# Fitting an antibody Fv to a Streptomyces bacteriocin

How does one antibody accommodate opposite charges, exposed aromatic rings and serine-rich loops on a single surface? That is the problem posed by our target, a Streptomyces bacteriocin of the lactococcin 972 family. Its rings offer surface to cover, but any polar group we bury gives up water and needs a new partner.

Target sequence: MEMKKMAAAVIAVAALTMSTPAFAGEIDAGTDGAYAWTSGSVRHYANIKDRSADGHPVKAQYSYPYFNDDVTTLWEKRGNGYSNKSAYHSSEIWRIKACEYINNWPDDCSGWDTD

Starting Fv: VH: EVQLQQSGAELVRPGASVKLSCKASGYTFTSYDMHWVKQTPVHGLEWIGAIDPGYGSTVYNQKFKGKATLTADISSTTAYMELRSLTSEDSAVYFCISGDEDYGFKYWGQGTTLTVSS VL: DIVMTQSPSSLAVSAGEKVTLSCKSSQSLLRPVLNENYLAWYQQKPGLSPTLLIYWGSTRASGVPDRFTGSGSGTDFTLTITSVQAEDLAVYYCKQHYGGNTFGGGTKLEIK

The structures here are computed, as is every verdict of stronger, weaker or unchanged binding; nothing is measured. Numbering is sequential along each chain. Binder residues carry a VH or VL label, and unlabelled residues belong to the target.

In the starting model, VH Asp100 and VH Asp102 pair with the target's Lys85, while VL Arg31 pairs with Glu26 and Asp28. VH also meets His44 and Tyr88, and VL covers Tyr35 and Trp37. This Fv is our first lead, and each candidate is built from the current lead and compared with it.

1. We begin with VH V59L + VL A61D, and predicted affinity increases. In CDR-H2, VH Val59 rests against Ala22, whereas the longer leucine lies against Ser41 and Val42. VL position 61, in CDR-L2, has no lasting target contact before or after. The leucine is therefore the likelier contributor, although the pair is not separated. Both replacements are carried forward.

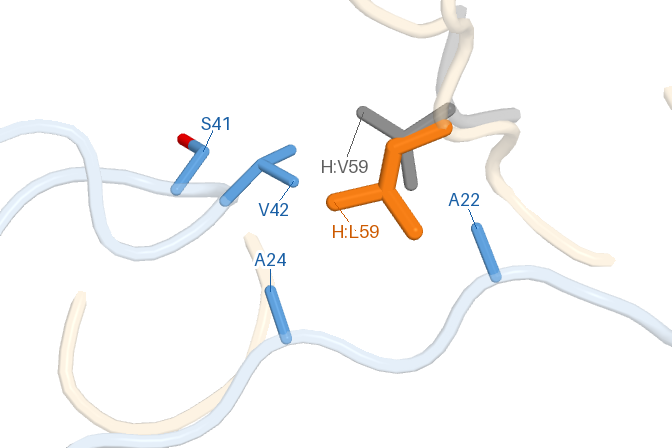
VH V59L is shown with Ala22, Ser41 and Val42, with the old side chain gray, the new one orange and target residues blue. Dashes in these pictures mark polar contacts in a single prediction; some don't hold up in repeat predictions, and the text doesn't count them.

2. With VH E101Y + VL Y98A, predicted affinity decreases sharply. VH Glu101, in CDR-H3, sits against Gly40 and Ser41 and hydrogen-bonds to that serine's side chain and backbone. VL Tyr98, in CDR-L3, has no consistent partner. Losing the glutamate's bonds may matter here, but the candidate cannot be placed reliably, so its new contacts are unknown.

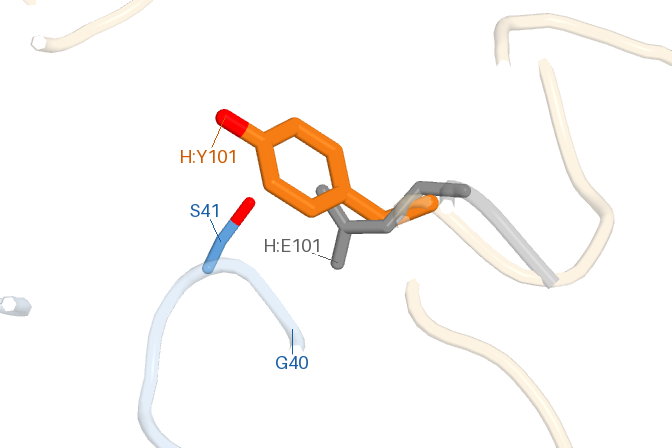
VH E101Y is overlaid on the earlier pose beside Gly40 and Ser41.

3. VH S57F + VH E101D is expected to hurt badly. VH Ser57, in CDR-H2, makes no persistent contact in the current lead. Aspartate keeps the charge of VH Glu101 but may be too short to reach Ser41, while phenylalanine adds bulk. Without a dependable structure, we cannot choose between these explanations.

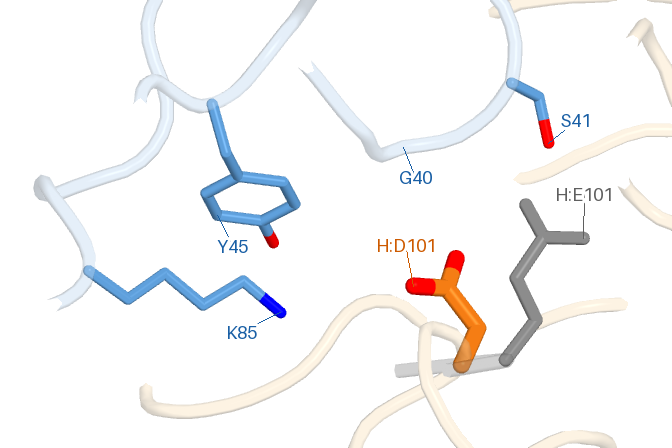
VH E101D appears with Gly40, Ser41, Tyr45 and Lys85.

4. VH D52G + VL Y38H is predicted to destabilize the complex greatly. VH Asp52, in CDR-H2, hydrogen-bonds to Tyr88, Ser90 and the Ser91 backbone; glycine only grazes His44 and Tyr88. In CDR-L1, the hydrogen bond from VL Tyr38 to Glu26 gives way to a faint histidine contact. VL Arg31 also releases Asp28 and Tyr35, so the cost probably reflects weaker polar anchoring by both chains.

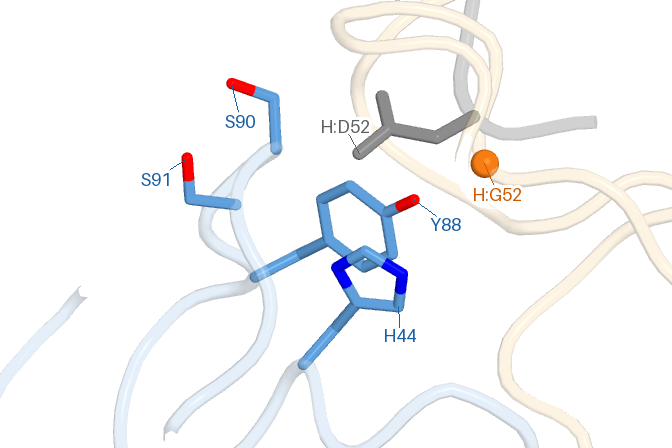
VH D52G is shown with His44, Tyr88, Ser90 and Ser91.

5. For VH S31W + VH E101H, predicted affinity decreases steeply. VH Ser31, in CDR-H1, just brushes Tyr45 and Tyr88, and tryptophan may be too large there. Histidine meanwhile removes the carboxylate that bonds to Ser41. No trustworthy arrangement emerges to test either idea.

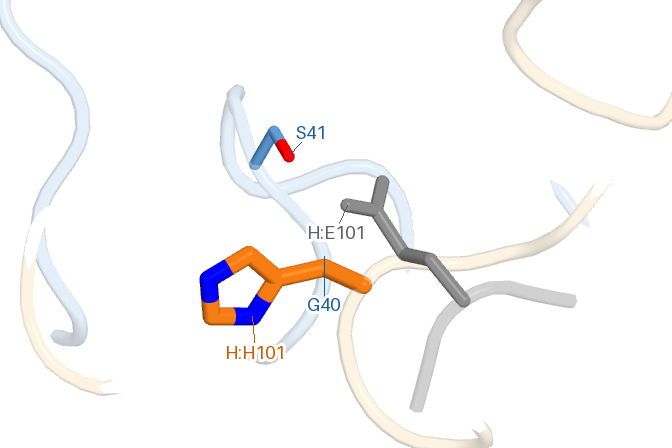
VH E101H is laid onto the earlier pose near Gly40 and Ser41.

6. Next comes VH G54L + VH D102T, which is expected to hurt severely. VH Gly54, in CDR-H2, hardly reaches Ser90. VH Asp102, in CDR-H3, hydrogen-bonds to Ser39 and the Gly40 backbone and forms a salt bridge with Lys85. Neutral threonine cannot supply that charge, which is a plausible cause, though the new geometry is uncertain.

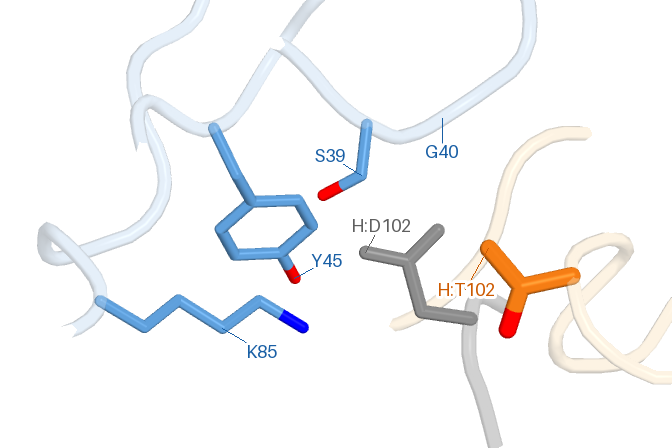
VH D102T appears among Ser39, Gly40, Tyr45 and Lys85.

7. VH Y55P + VH D102T brings a large decrease in predicted affinity. VH Tyr55, in CDR-H2, leans on Ser91 and bonds to Ser90 through its own backbone, which proline could distort. The candidate has no reliable placement. A second loss involving VH D102T points toward the aspartate's importance without isolating it.

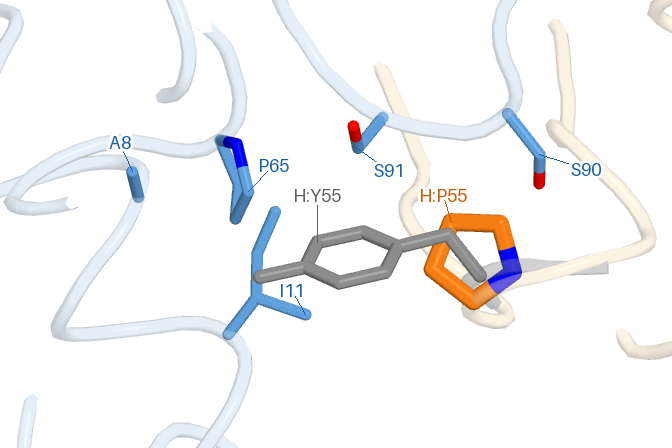
VH Y55P is superimposed on the earlier pose, with target residues including Ser90 and Ser91.

8. VH S31G + VL V33D is predicted to destabilize the complex strongly. VH Ser31 is peripheral, while VL Val33, in CDR-L1, lies against Tyr35. A carboxylate there would face an aromatic ring near the acidic Asp28, and glycine could loosen CDR-H1. Both are inferences, since the modelling settles on no clear orientation.

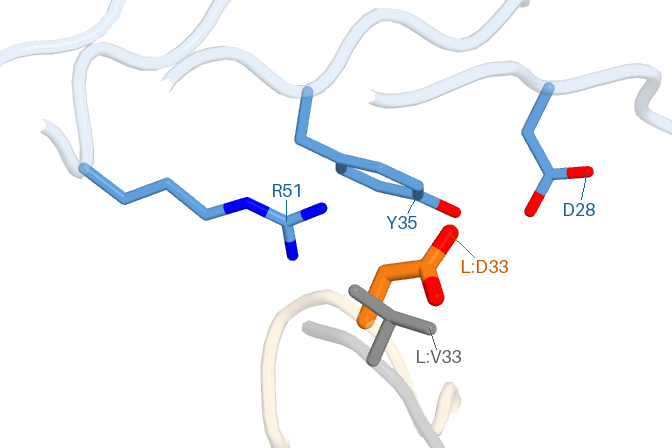
VL V33D is overlaid on the earlier pose with Asp28, Tyr35 and Arg51.

9. With VH D52S + VL Y98A, predicted affinity increases. VH Ser52 keeps the hydrogen bond to Tyr88 and the contact with Ser90, suggesting that a small polar group suffices without a charge. Unlike the tyrosine it replaces, VL Ala98 nestles against Phe23 and makes a backbone-to-backbone hydrogen bond with Ala24. VL Tyr38 gains contact with both, so removing bulk may let this target loop approach. The candidate becomes the current lead.

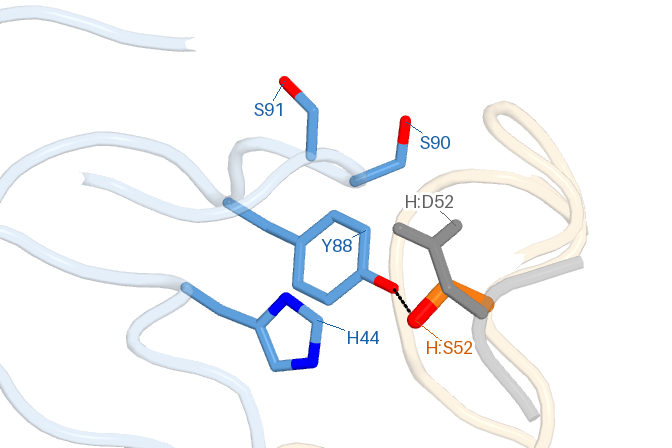
VH D52S is shown beside His44, Tyr88, Ser90 and Ser91.

10. VH G54S + VH E101Y is expected to help. VH Ser54, like the glycine, only skims Ser90. VH Tyr101 covers Gly40 and Ser41 without the glutamate's hydrogen bonds, and VH Asp33 loses its hold on His44. A flat ring may suit the exposed backbone around a glycine, but the contacts do not clearly explain the gain. Notice that both replacements from candidate 2 are now present, accompanied by serines at VH 52 and 54, so their effect appears to depend on context. We carry this candidate forward.

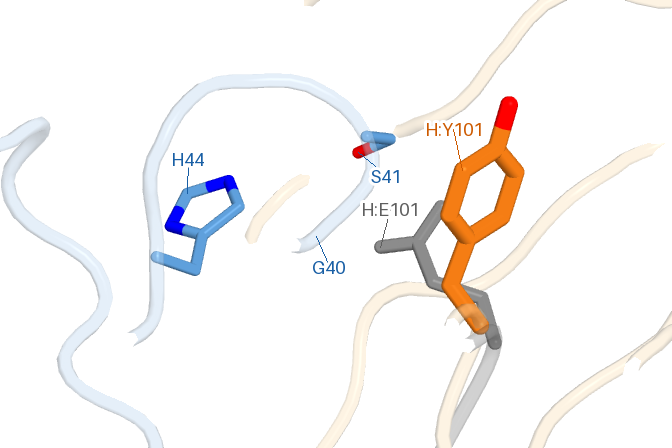
VH E101Y appears with Gly40, Ser41 and His44.

11. Predicted affinity decreases with VH Y32W + VH Y101V. At VH 32, in CDR-H1, either ring makes only glancing contact with Tyr45 and Tyr88. Valine loses the tyrosine's coverage of Gly40 and scarcely reaches Ser41, which may explain the decline. VH His35 gains a hydrogen bond to Ser41, but VH Asp100 loses its bond to Tyr45.

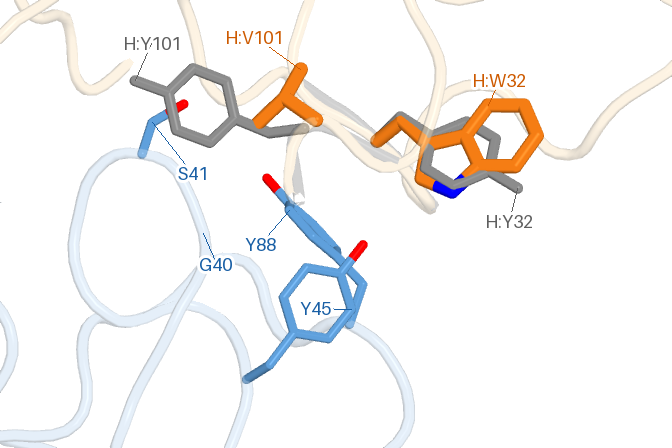
VH Y101V + VH Y32W is shown with Gly40, Ser41, Tyr45 and Tyr88.

12. VH D33H + VL R31M is expected to hurt greatly. VH Asp33, in CDR-H1, hydrogen-bonds to Ser41 and Tyr88. VL Arg31, in CDR-L1, forms salt bridges with Glu26 and Asp28, bonds to Tyr35 and rests on Phe23. Methionine cannot reproduce that polar network, and histidine changes both shape and charge. Either could be responsible, as no convincing complex emerges.

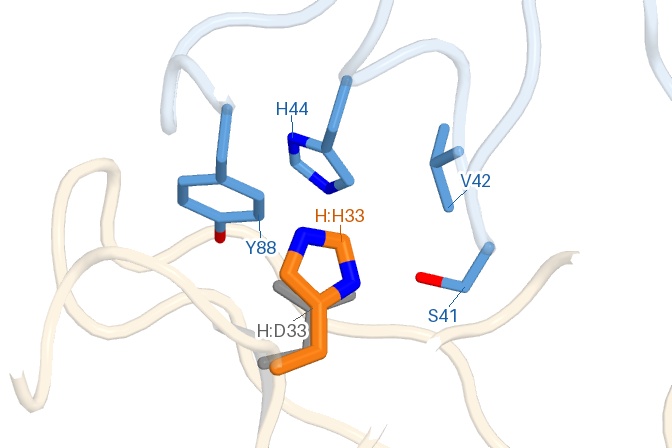
VH D33H is laid onto the earlier pose among Ser41, Val42, His44 and Tyr88.

13. VH T30R + VH Y32W leaves predicted affinity about the same. Both CDR-H1 positions stay at the fringe, near Tyr88, while VH Ser52 loses contact with His44 and Ser90. Tolerance of tryptophan here suggests that valine is the larger problem in candidate 11. We keep the current lead.

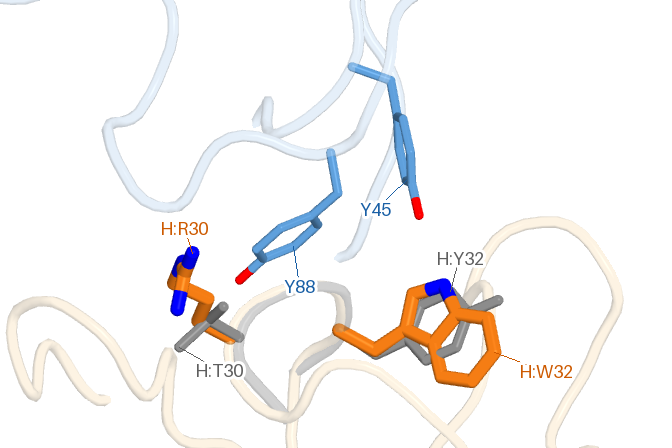
VH Y32W + VH T30R appears beside Tyr45 and Tyr88.

14. VL V33I + VL A98L is predicted to destabilize the complex severely. Isoleucine meets Tyr35 as valine does, but VL Leu98 loses the alanine's contact with Phe23 and its backbone bond to Ala24. VL Pro32 also parts from Phe23. Leucine thus resembles the original tyrosine, supporting the inference that VL 98 should be small.

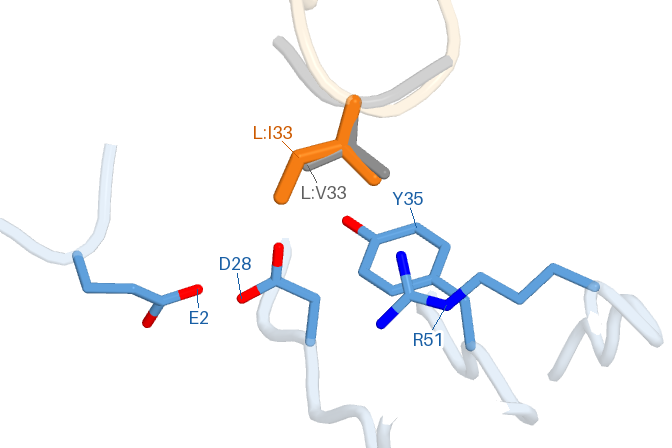
VL V33I is shown with Asp28, Tyr35 and Arg51.

15. For VH Y101D + VH Y103D, predicted affinity decreases drastically. CDR-H3 gives up the ring covering Gly40 and Ser41, along with VH Tyr103, which lightly touches Lys85. That lysine might seem to welcome more acid, but four consecutive aspartates may repel one another and be costly to bury. The new contacts cannot be assigned with confidence.

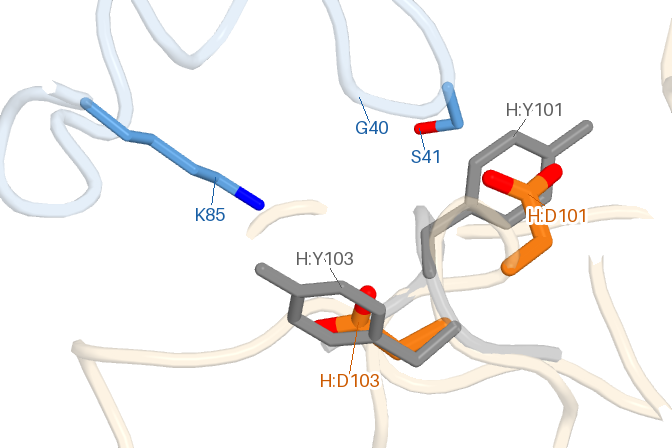
VH Y101D + VH Y103D is overlaid on the earlier pose with Gly40, Ser41 and Lys85.

16. VH Y55N + VL R31V is expected to hurt a great deal. Asparagine removes the ring lying against Ser90 and Ser91, and valine has neither the reach nor the charge to pair with Glu26 and Asp28. As in candidate 12, the pose is unresolved and the arginine's loss is a likely but unproven cause.

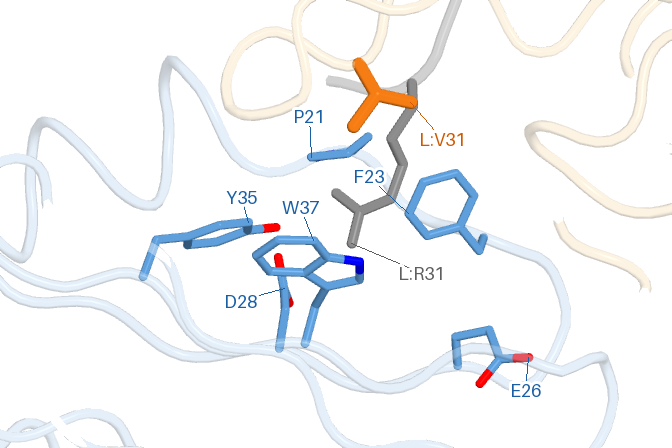
VL R31V appears with Phe23, Glu26, Asp28, Tyr35 and Trp37.

17. With VH S31L + VL V33A, predicted affinity decreases sharply. Leucine stays as marginal as the serine, and alanine still meets Tyr35, so local contacts explain little. Elsewhere, VH Ser52 lets go of Tyr88 and Ser90, VH Asp100 loses its bond to Tyr45, and VL Arg31 gains contact with Trp37. The interface may have shifted as a whole.

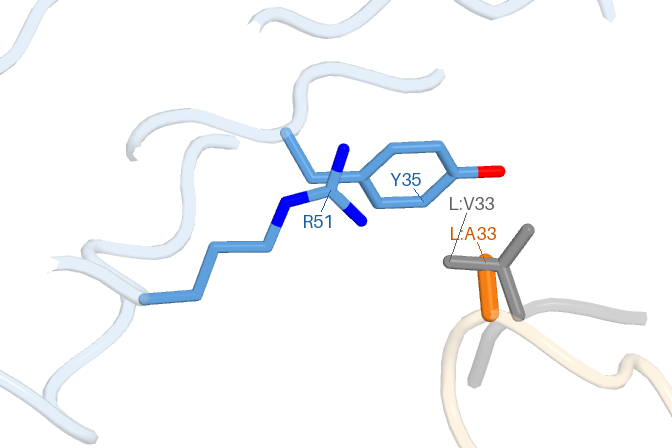
VL V33A is shown beside Tyr35 and Arg51.

The best design overall is candidate 10, with predicted affinity far above that of the starting Fv. It carries VH D52S + G54S + V59L + E101Y and VL A61D + Y98A.

Final Fv: VH: EVQLQQSGAELVRPGASVKLSCKASGYTFTSYDMHWVKQTPVHGLEWIGAISPSYGSTLYNQKFKGKATLTADISSTTAYMELRSLTSEDSAVYFCISGDYDYGFKYWGQGTTLTVSS VL: DIVMTQSPSSLAVSAGEKVTLSCKSSQSLLRPVLNENYLAWYQQKPGLSPTLLIYWGSTRDSGVPDRFTGSGSGTDFTLTITSVQAEDLAVYYCKQHAGGNTFGGGTKLEIK

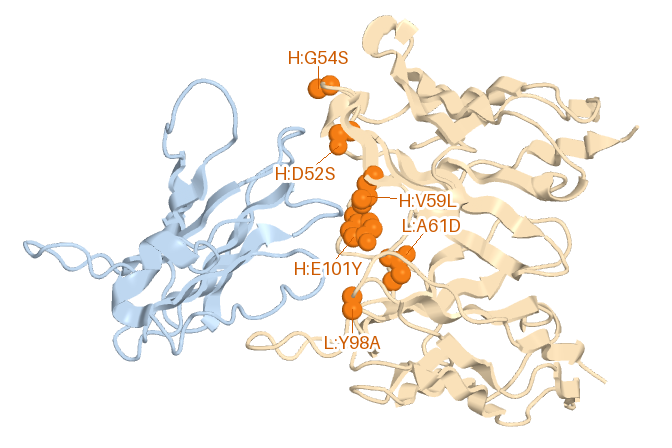
The whole final complex shows the target in pale blue and the binder in pale orange, with side chains that differ from the start as orange spheres.

So what does this target want? The predictions favor matched charges: VL Arg31 facing Glu26 and Asp28, and VH Asp100 and VH Asp102 facing Lys85. They favor compact hydrogen-bonding groups at VH 33 and 52 around Tyr88, and VL Tyr38 beside Glu26. For packing, they favor VL Val33 and VL Leu34 over the Tyr35 and Trp37 patch, VH Leu59 against Val42, and VH Tyr55 against Ser90 and Ser91. With the CDR-H2 serines in place, they also favor tyrosine at VH 101 over Gly40 and Ser41, and alanine at VL 98, where the backbone meets Ala24.

Since every replacement comes paired with another, the individual lessons remain inferences. On that footing, the predictions argue against removing the charged anchors, crowding CDR-H3 with extra acid, stripping the side chain from VH 52, or putting bulk at VL 98.